Biochemist: We start from a 64-residue minibinder against a GYD domain-containing protein from a Candidatus Bathyarchaeota archaeon.

Target: MHFILLFKFRGKPPRDLAERVEELSRRPPPGFKPYGFYWTLGSLDAVWHVEAESVPEALLAALRFREIADVEVLPALPLGEVSRLLEKPD

Starting binder: QSIELILAMMKLAKETLEEIEQYLEEDEEAPEGERKLTPDEREFLIEQAAYLEVSIFPLEQAAQ

Here is the predicted structure of the unmutated complex.
């Protein structure tokens, strides 16, 4: 399941965010797949695309950053997955 | 194209919301010595659930 993590820093950009992202990328929890991380301009400060086996796994991973940023976790659908999601039984 | 996408986004939102609510319920019902979430961590999850709930109504309207 794919997620987009949106980061908005509460103050100055924290020096350790990149290190935290890199550590999680080197040693991800089982079923966690980090993809692109981007420093952004505009209303947000960073965006991180991840895949997790479950929603709680994505949310608990995002919690690791709550002390340095406001984090919103967006469940996300890859462009090619719309029909497949609709075919799944509830 | 827009109806199919709207229905998919609604399904994703509802399924995600159900998973959050189930996790919060399981944590609350856990035996006293086995609680995993702090109050602050529970508040974070509740906040994420609220974002999803707000999304569902406009999607339902768009599907009409």
């Amino acid at each position: 399941m794919h997620f987009i993590l949106l980061f908005k820093f509460r103050g100055k950009p924290p020096r350790d965010l990149a290190e935290r992202v890199e550590e999680l990328s080197r040693r991800p929890p089982p079923g966690f797949k980090p993809y692109g991380f981007y420093w952004t301009l505009g209303s947000l400060d960073a965006v991180w695309h991840v895949e997790a086996e479950s929603v709680p796994e994505a949310l608990l991973a995002a919690l690791r950053f709550r002390e340095i940023a406001d984090v919103e976790v967006l469940p996300a659908l890859p462009l090619g997955e719309v029909s497949r999601l609709l075919e799944k039984p509830d | 194209q827009s109806i199919e996408l709207i229905l998919a986004m609604m399904k994703l939102a509802k399924e995600t919301l159900e998973e959050i609510e189930q996790y919060l319920e399981e944590d609350e019902e856990a035996p006293e010595g086995e609680r995993k979430l702090t109050p602050d961590e529970r508040e974070f999850l509740i906040e994420q659930a609220a974002y999803l709930e707000v999304s569902i109504f406009p999607l339902e309207q768009a599907a009409q």

How does it sit?

Structural biologist: All the structures and changes in binding here are predicted, not measured. Two binder helices cover a largely hydrophobic surface. The first runs from target Val82 and Leu86, past Pro75, to Val55 and Pro56. The second lies against target Leu59 and Leu63, and its Gln48 hydrogen-bonds to the backbone of a target strand at Val71 and Val73.

Biochemist: Call the best design so far the template. Your call on binder mutation Leu45Phe: keep, cut or indifferent?

Structural biologist: Keep; predicted binding improves. In the second helix, Leu45 reaches only target Leu59, whereas phenylalanine also meets Pro56, Leu60 and Leu63. The broad ring probably covers this hydrophobic patch more fully. This becomes the template.

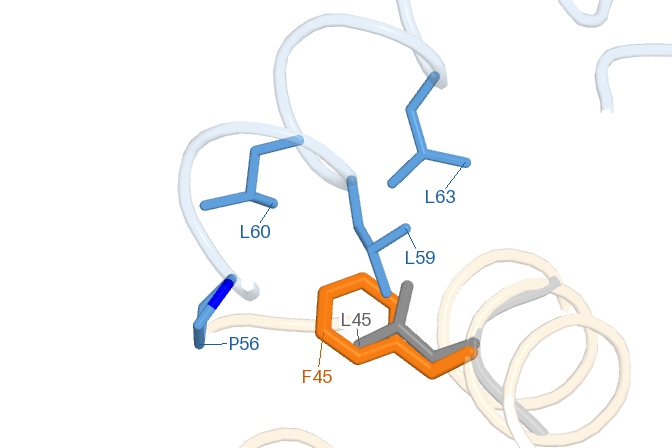
Leu45Phe, with the old side chain gray, the new one orange, and target Pro56, Leu59, Leu60 and Leu63 blue. In every panel, a dashed line is a polar contact in that particular model; only those that persist from model to model count as bonds in the text.

Biochemist: How do Glu19Gln, Tyr23Phe and Phe44Tyr change binding?

Structural biologist: They boost predicted binding and carry forward. Tyr44 gains a hydrogen bond to the target's Val71 backbone, while binder Gln48 loses its own, and the ring leaves target Ala62. Gln19 and Phe23 preserve contacts with target Val55 and Pro56, respectively. No single mutation can take the credit.

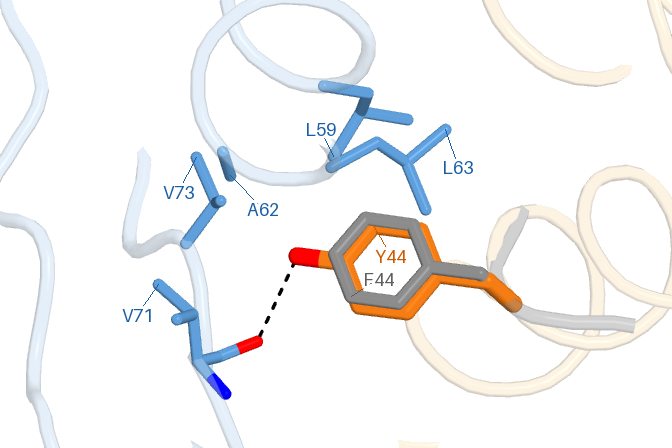
Phe44Tyr beside target Leu59, Ala62, Leu63 and Val71.

Biochemist: Is the candidate with Lys14Phe and Phe23Trp the better binder?

Structural biologist: No, it is predicted far worse. Position 14 has no stable target contact either way, and Trp23 still meets target Pro56. Binder Ala8 loses target Val82 and Leu86, so the first helix may shift, but the mutated residues' contacts don't explain the drop.

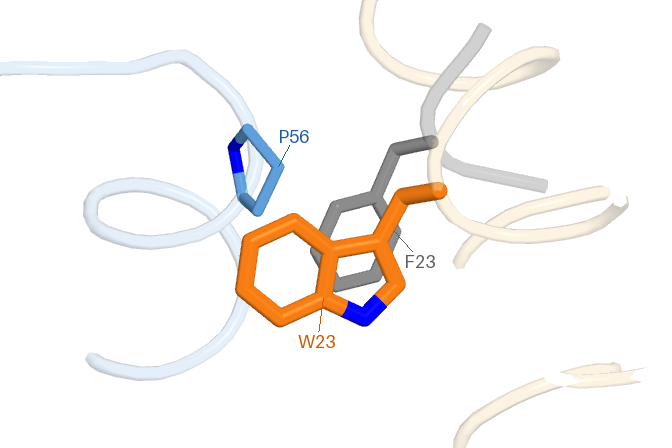
Phe23Trp beside target Pro56.

Biochemist: With Thr16Ala, Glu41Asp and Gln48Phe, is binding tighter or looser?

Structural biologist: Looser, in the prediction. Phe48 trades the hydrogen bond to target Val73 for wider hydrophobic contact, while Ala16 only grazes target Val55 and Pro75, which threonine rests against. Asp41 keeps glutamate's contacts. Either loss could contribute.

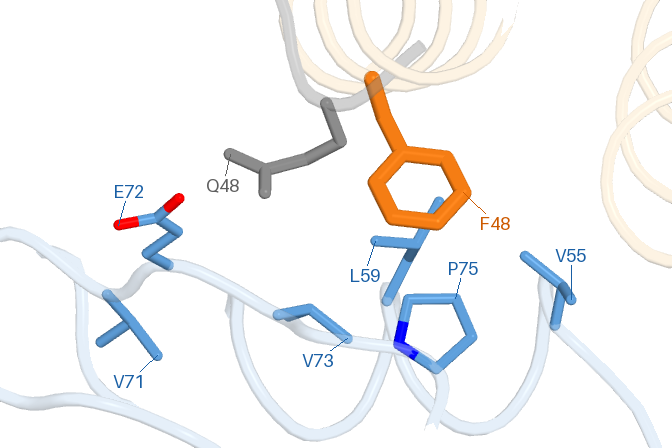
Gln48Phe among target Val55, Leu59, Val73 and Pro75.

Biochemist: Do Glu4Pro, Leu5Thr, Thr38Asn and Tyr51Lys compromise binding?

Structural biologist: No, they are a predicted improvement, and all join the template. Lys51 keeps tyrosine's contact with target Glu72 and adds a salt bridge, a plausible but unisolated contribution. Pro4 has less contact with target Leu86 than glutamate has. Thr5 and the loop residue Asn38 merely brush target Val82 and Arg66, respectively.

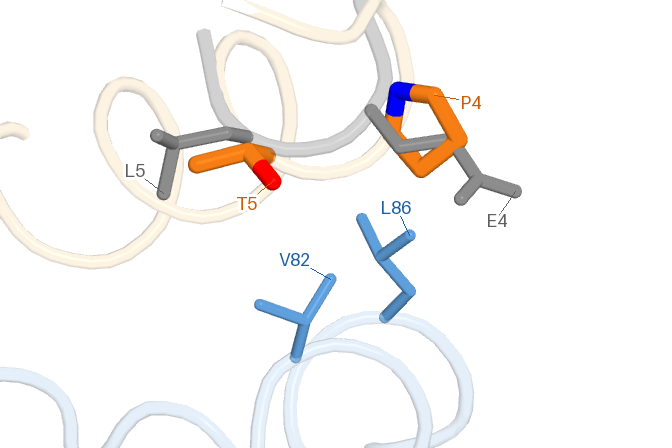
Glu4Pro and Leu5Thr near target Val82 and Leu86.

Biochemist: Keep, cut or indifferent on Glu15Ile, Thr16Ala and Gln48Phe?

Structural biologist: Indifferent; predicted binding is flat, so the template stays. Ala16 and Phe48 behave as before. Ile15 gives up a salt bridge with target Lys88, but touches target Met1 and removes a negative charge near target Asp90. That might offset a cost from the other mutations.

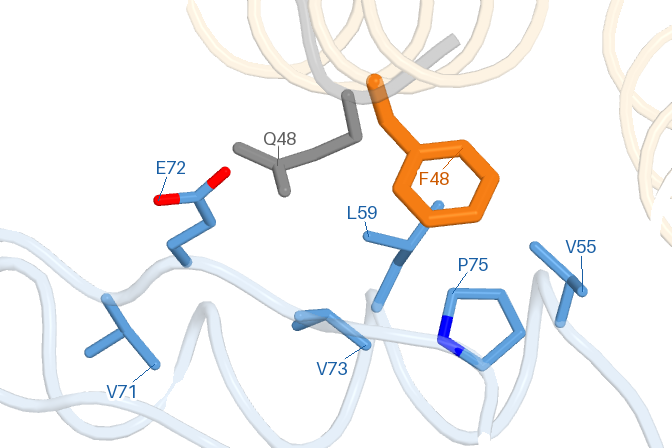
Gln48Phe with target Val55, Leu59, Val73 and Pro75.

Biochemist: What do Pro4Gly, Ala8Leu and Glu15Leu do?

Structural biologist: They erode modelled binding. Position 4 stays peripheral, and Leu15 reaches target Met1. Leu8 exchanges target Val82 for Leu85, while binder Lys11 loses its hydrogen bonds to the target backbone at Leu85 and Lys88. Extra bulk at 8 may displace that lysine.

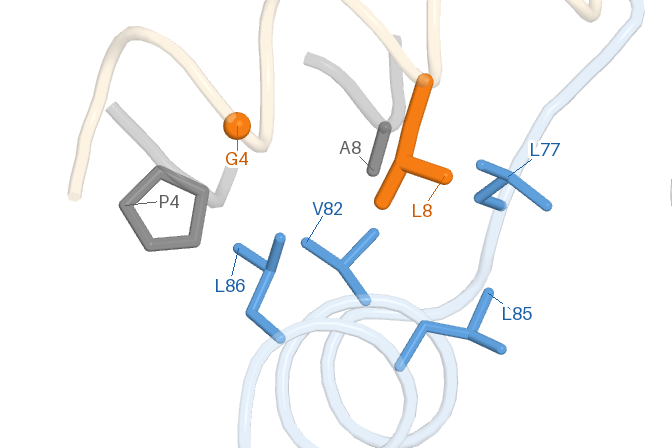
Ala8Leu and Pro4Gly near target Val82, Leu85 and Leu86.

Biochemist: Do Met9Leu, Glu41Asp and Gln48Phe make a better binder?

Structural biologist: No, it is predicted comparable. Leu9 meets target Leu77 as methionine does, and Asp41 gains a salt bridge with target Arg66. Phe48 again swaps a hydrogen bond for hydrophobic contact. Gains and losses may cancel.

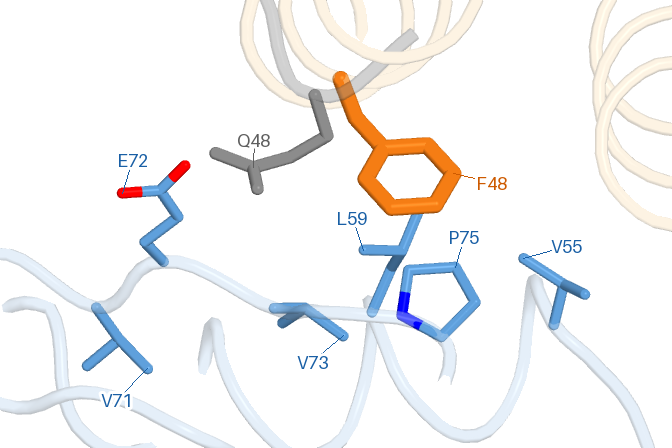
Gln48Phe alongside target Val55, Leu59, Val73 and Pro75.

Biochemist: Tighter or looser with Ala8Trp, Leu37Ile and Lys51His?

Structural biologist: Much looser, as computed. Trp8 leaves target Val82 and Leu86 for Leu85, and binder Lys11 again loses its backbone hydrogen bonds, reinforcing the suspicion of crowding. His51 replaces the salt bridge to target Glu72 with a hydrogen bond. Position 37 still only skims target Leu60.

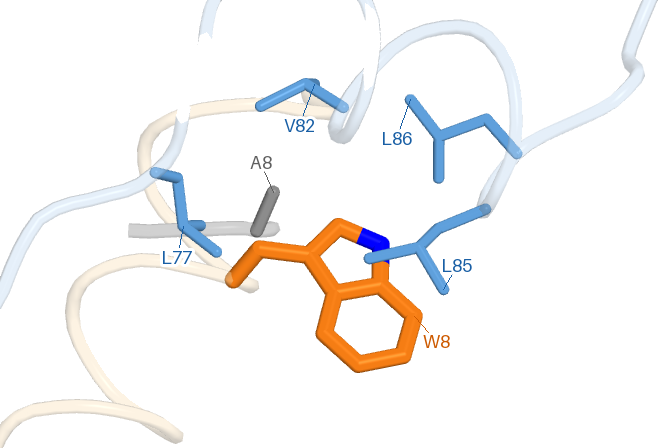
Ala8Trp near target Leu77, Val82, Leu85 and Leu86.

Biochemist: Do Ile20Ala and Gln48Arg compromise binding?

Structural biologist: Yes, severely in the prediction. The binder cannot be placed reliably, so its new contacts are unknown. In the template, both positions touch target Leu59. Removing hydrophobic bulk while introducing a long, charged side chain there could disrupt the centre of the interface.

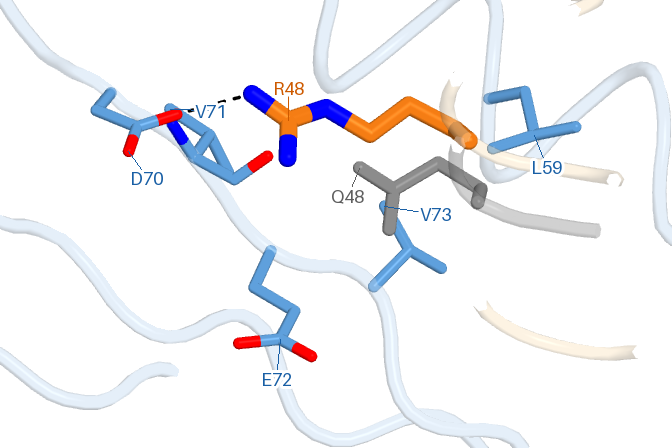
Gln48Arg with target Leu59, Asp70, Val71, Glu72 and Val73.

Biochemist: Your call on Glu41Asp alone?

Structural biologist: Indifferent; computed binding is flat. The shorter acid retains contact with target Leu63 and adds a salt bridge to Arg66, apparently for little net benefit. The template keeps glutamate.

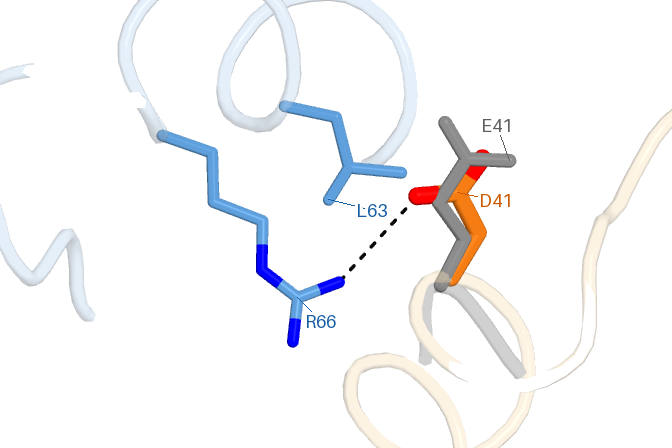
Glu41Asp beside target Leu63 and Arg66.

Biochemist: How do Pro4Ser, Leu12Ile, Tyr44Pro and Gln48Pro affect binding?

Structural biologist: They erode predicted binding sharply. The new prolines remove the hydrogen bonds to target Val71 and Val73 and probably distort the second helix. Ile12 moves from target Pro75 and Ala76 to Leu77 and Leu85, and binder Lys11 loses target Lys88 and Asp90. Ser4 remains marginal.

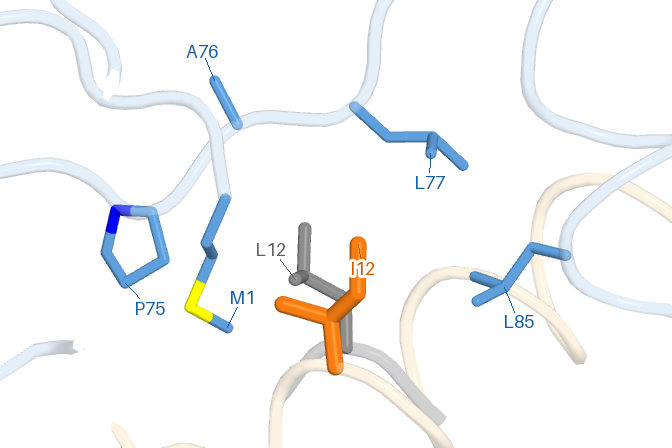
Leu12Ile among target Pro75, Ala76, Leu77 and Leu85.

Biochemist: Is the candidate with Glu41Asp, Gln48Val and Leu52Phe better?

Structural biologist: No, predicted worse. Val48 still touches target Leu59, but its side chain cannot hydrogen-bond to target Val73. Phe52 makes firmer contact with target Pro75. Since Asp41 alone is neutral, the cost probably lies at 48 or 52.

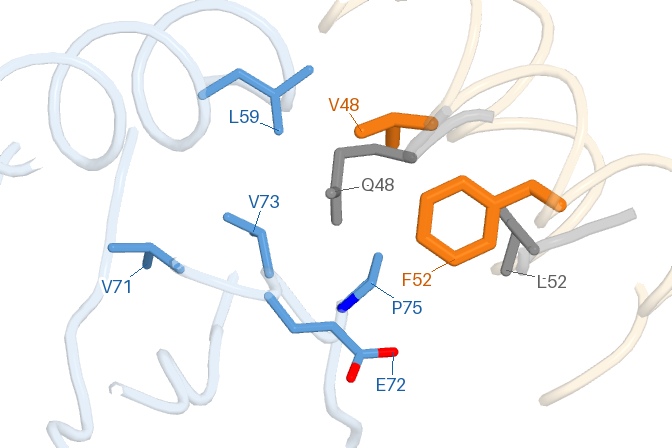
Gln48Val and Leu52Phe near target Leu59, Val73 and Pro75.

Biochemist: Does the Met10Leu candidate bind more tightly or more loosely?

Structural biologist: Neither; it is expected to bind about as well. This first-helix position makes no lasting target contact with either side chain, and methionine stays.

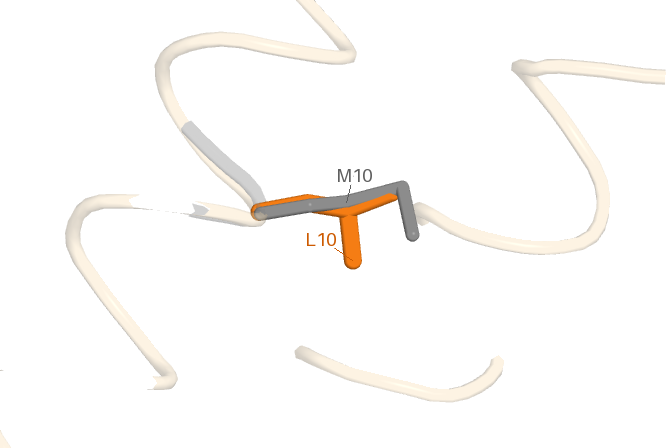
Met10Leu, with no target residue close enough to draw.

Biochemist: Do Glu15Asp, Phe23Tyr and Gln48Gly compromise binding?

Structural biologist: Yes, predicted binding suffers. Gly48 loses target Leu59 and Val73, and glycine tends to destabilize helices. Asp15 loses the salt bridge to target Lys88 yet remains near the target's like-charged Asp90. Tyr23 retains contact with target Pro56.

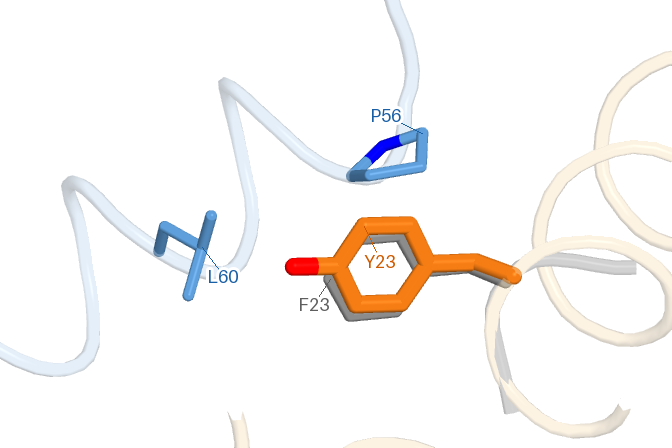
Phe23Tyr beside target Pro56 and Leu60.

Biochemist: Keep, cut or indifferent on Lys11Val, Phe23Ile and Phe45Met?

Structural biologist: Cut; modelled binding worsens greatly. Val11 still touches target Leu85 but forfeits lysine's backbone hydrogen bonds and its salt bridge to target Asp90. Met45 retreats to target Leu59 alone, while Ile23 keeps target Pro56. Both helices seem to lose an anchor.

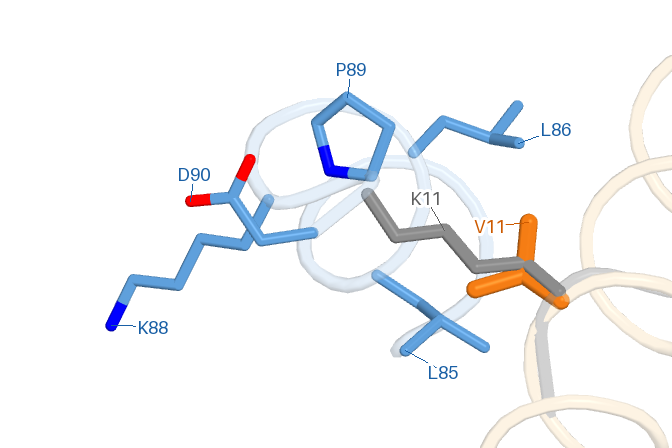
Lys11Val near target Leu85, Lys88 and Asp90.

Biochemist: What is the effect of Glu15Val, Leu37Phe and Asp40Glu?

Structural biologist: They erode predicted binding heavily. Val15 loses the salt bridge to target Lys88 and scarcely reaches Met1, and binder Phe45 loses target Leu63. Yet Phe37 settles against target Leu60, and Glu40 pairs with target Arg66. The contacts don't account for so large a drop.

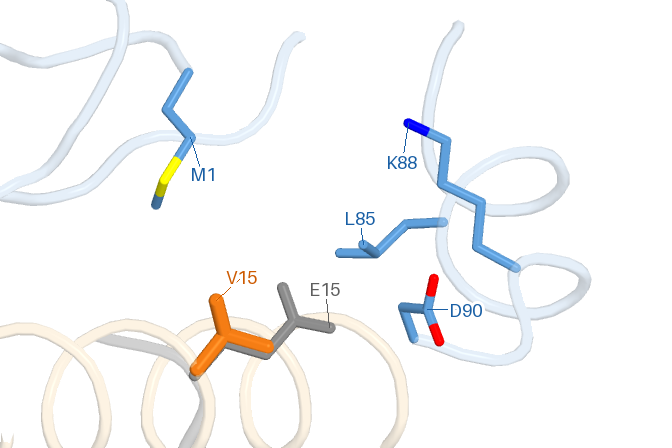
Glu15Val near target Met1, Leu85, Lys88 and Asp90.

Biochemist: Do Glu15Ile and Leu52Thr give a better binder?

Structural biologist: Yes, predicted better, and both are kept. Ile15 exchanges glutamate's mixed charge interactions for hydrophobic contact with target Met1, while Thr52 gives up a faint contact with target Pro75. Binder Gln19 also gains target Ser54 and Pro56, and binder Phe23 gains target Leu60. Neither mutation is tested alone.

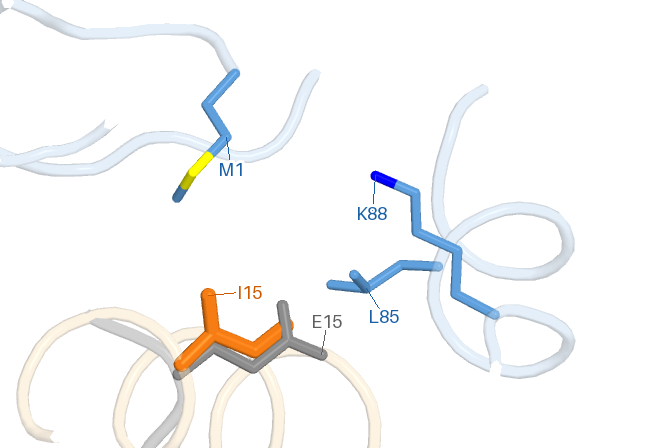
Glu15Ile beside target Met1, Leu85 and Lys88.

Biochemist: Which design is best overall?

Structural biologist: That last candidate, predicted to bind far better than the start. It carries Glu4Pro, Leu5Thr, Glu15Ile, Glu19Gln, Tyr23Phe, Thr38Asn, Phe44Tyr, Leu45Phe, Tyr51Lys and Leu52Thr.

Final binder: QSIPTILAMMKLAKITLEQIEQFLEEDEEAPEGERKLNPDEREYFIEQAAKTEVSIFPLEQAAQ

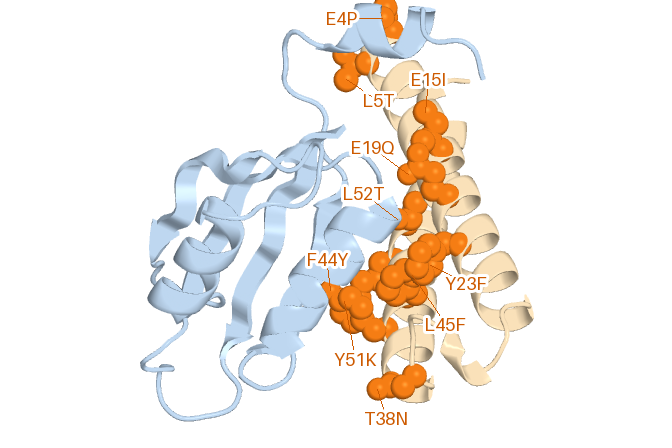
The final complex, with the target pale blue, the binder pale orange and side chains that differ from the start as orange spheres.

Biochemist: So what does this target want from a binder?

Structural biologist: The predictions favor hydrophobic coverage of the target helix from Val55 to Leu63 by binder Ile20, Phe23, Tyr44 and Phe45, with the clearest evidence for the ring at 45. Binder Met9, Leu12 and Thr16 extend that coverage over target Pro75 to Leu77.

They also favor side chains that hydrogen-bond to the target backbone: binder Lys11, Gln19, Tyr44 and Gln48. Lysines at 11 and 51 complement target Asp90 and Glu72. Isoleucine appears to suit binder position 15, although candidates with leucine or valine there fare worse.

They argue against bulk at binder position 8, shrinking Lys11, Ile20 or Phe45, and proline or glycine within the second helix. Phenylalanine can be tolerated at 48, but no candidate replacing that glutamine improves predicted binding. These warnings come from combined mutations, so each is an inference.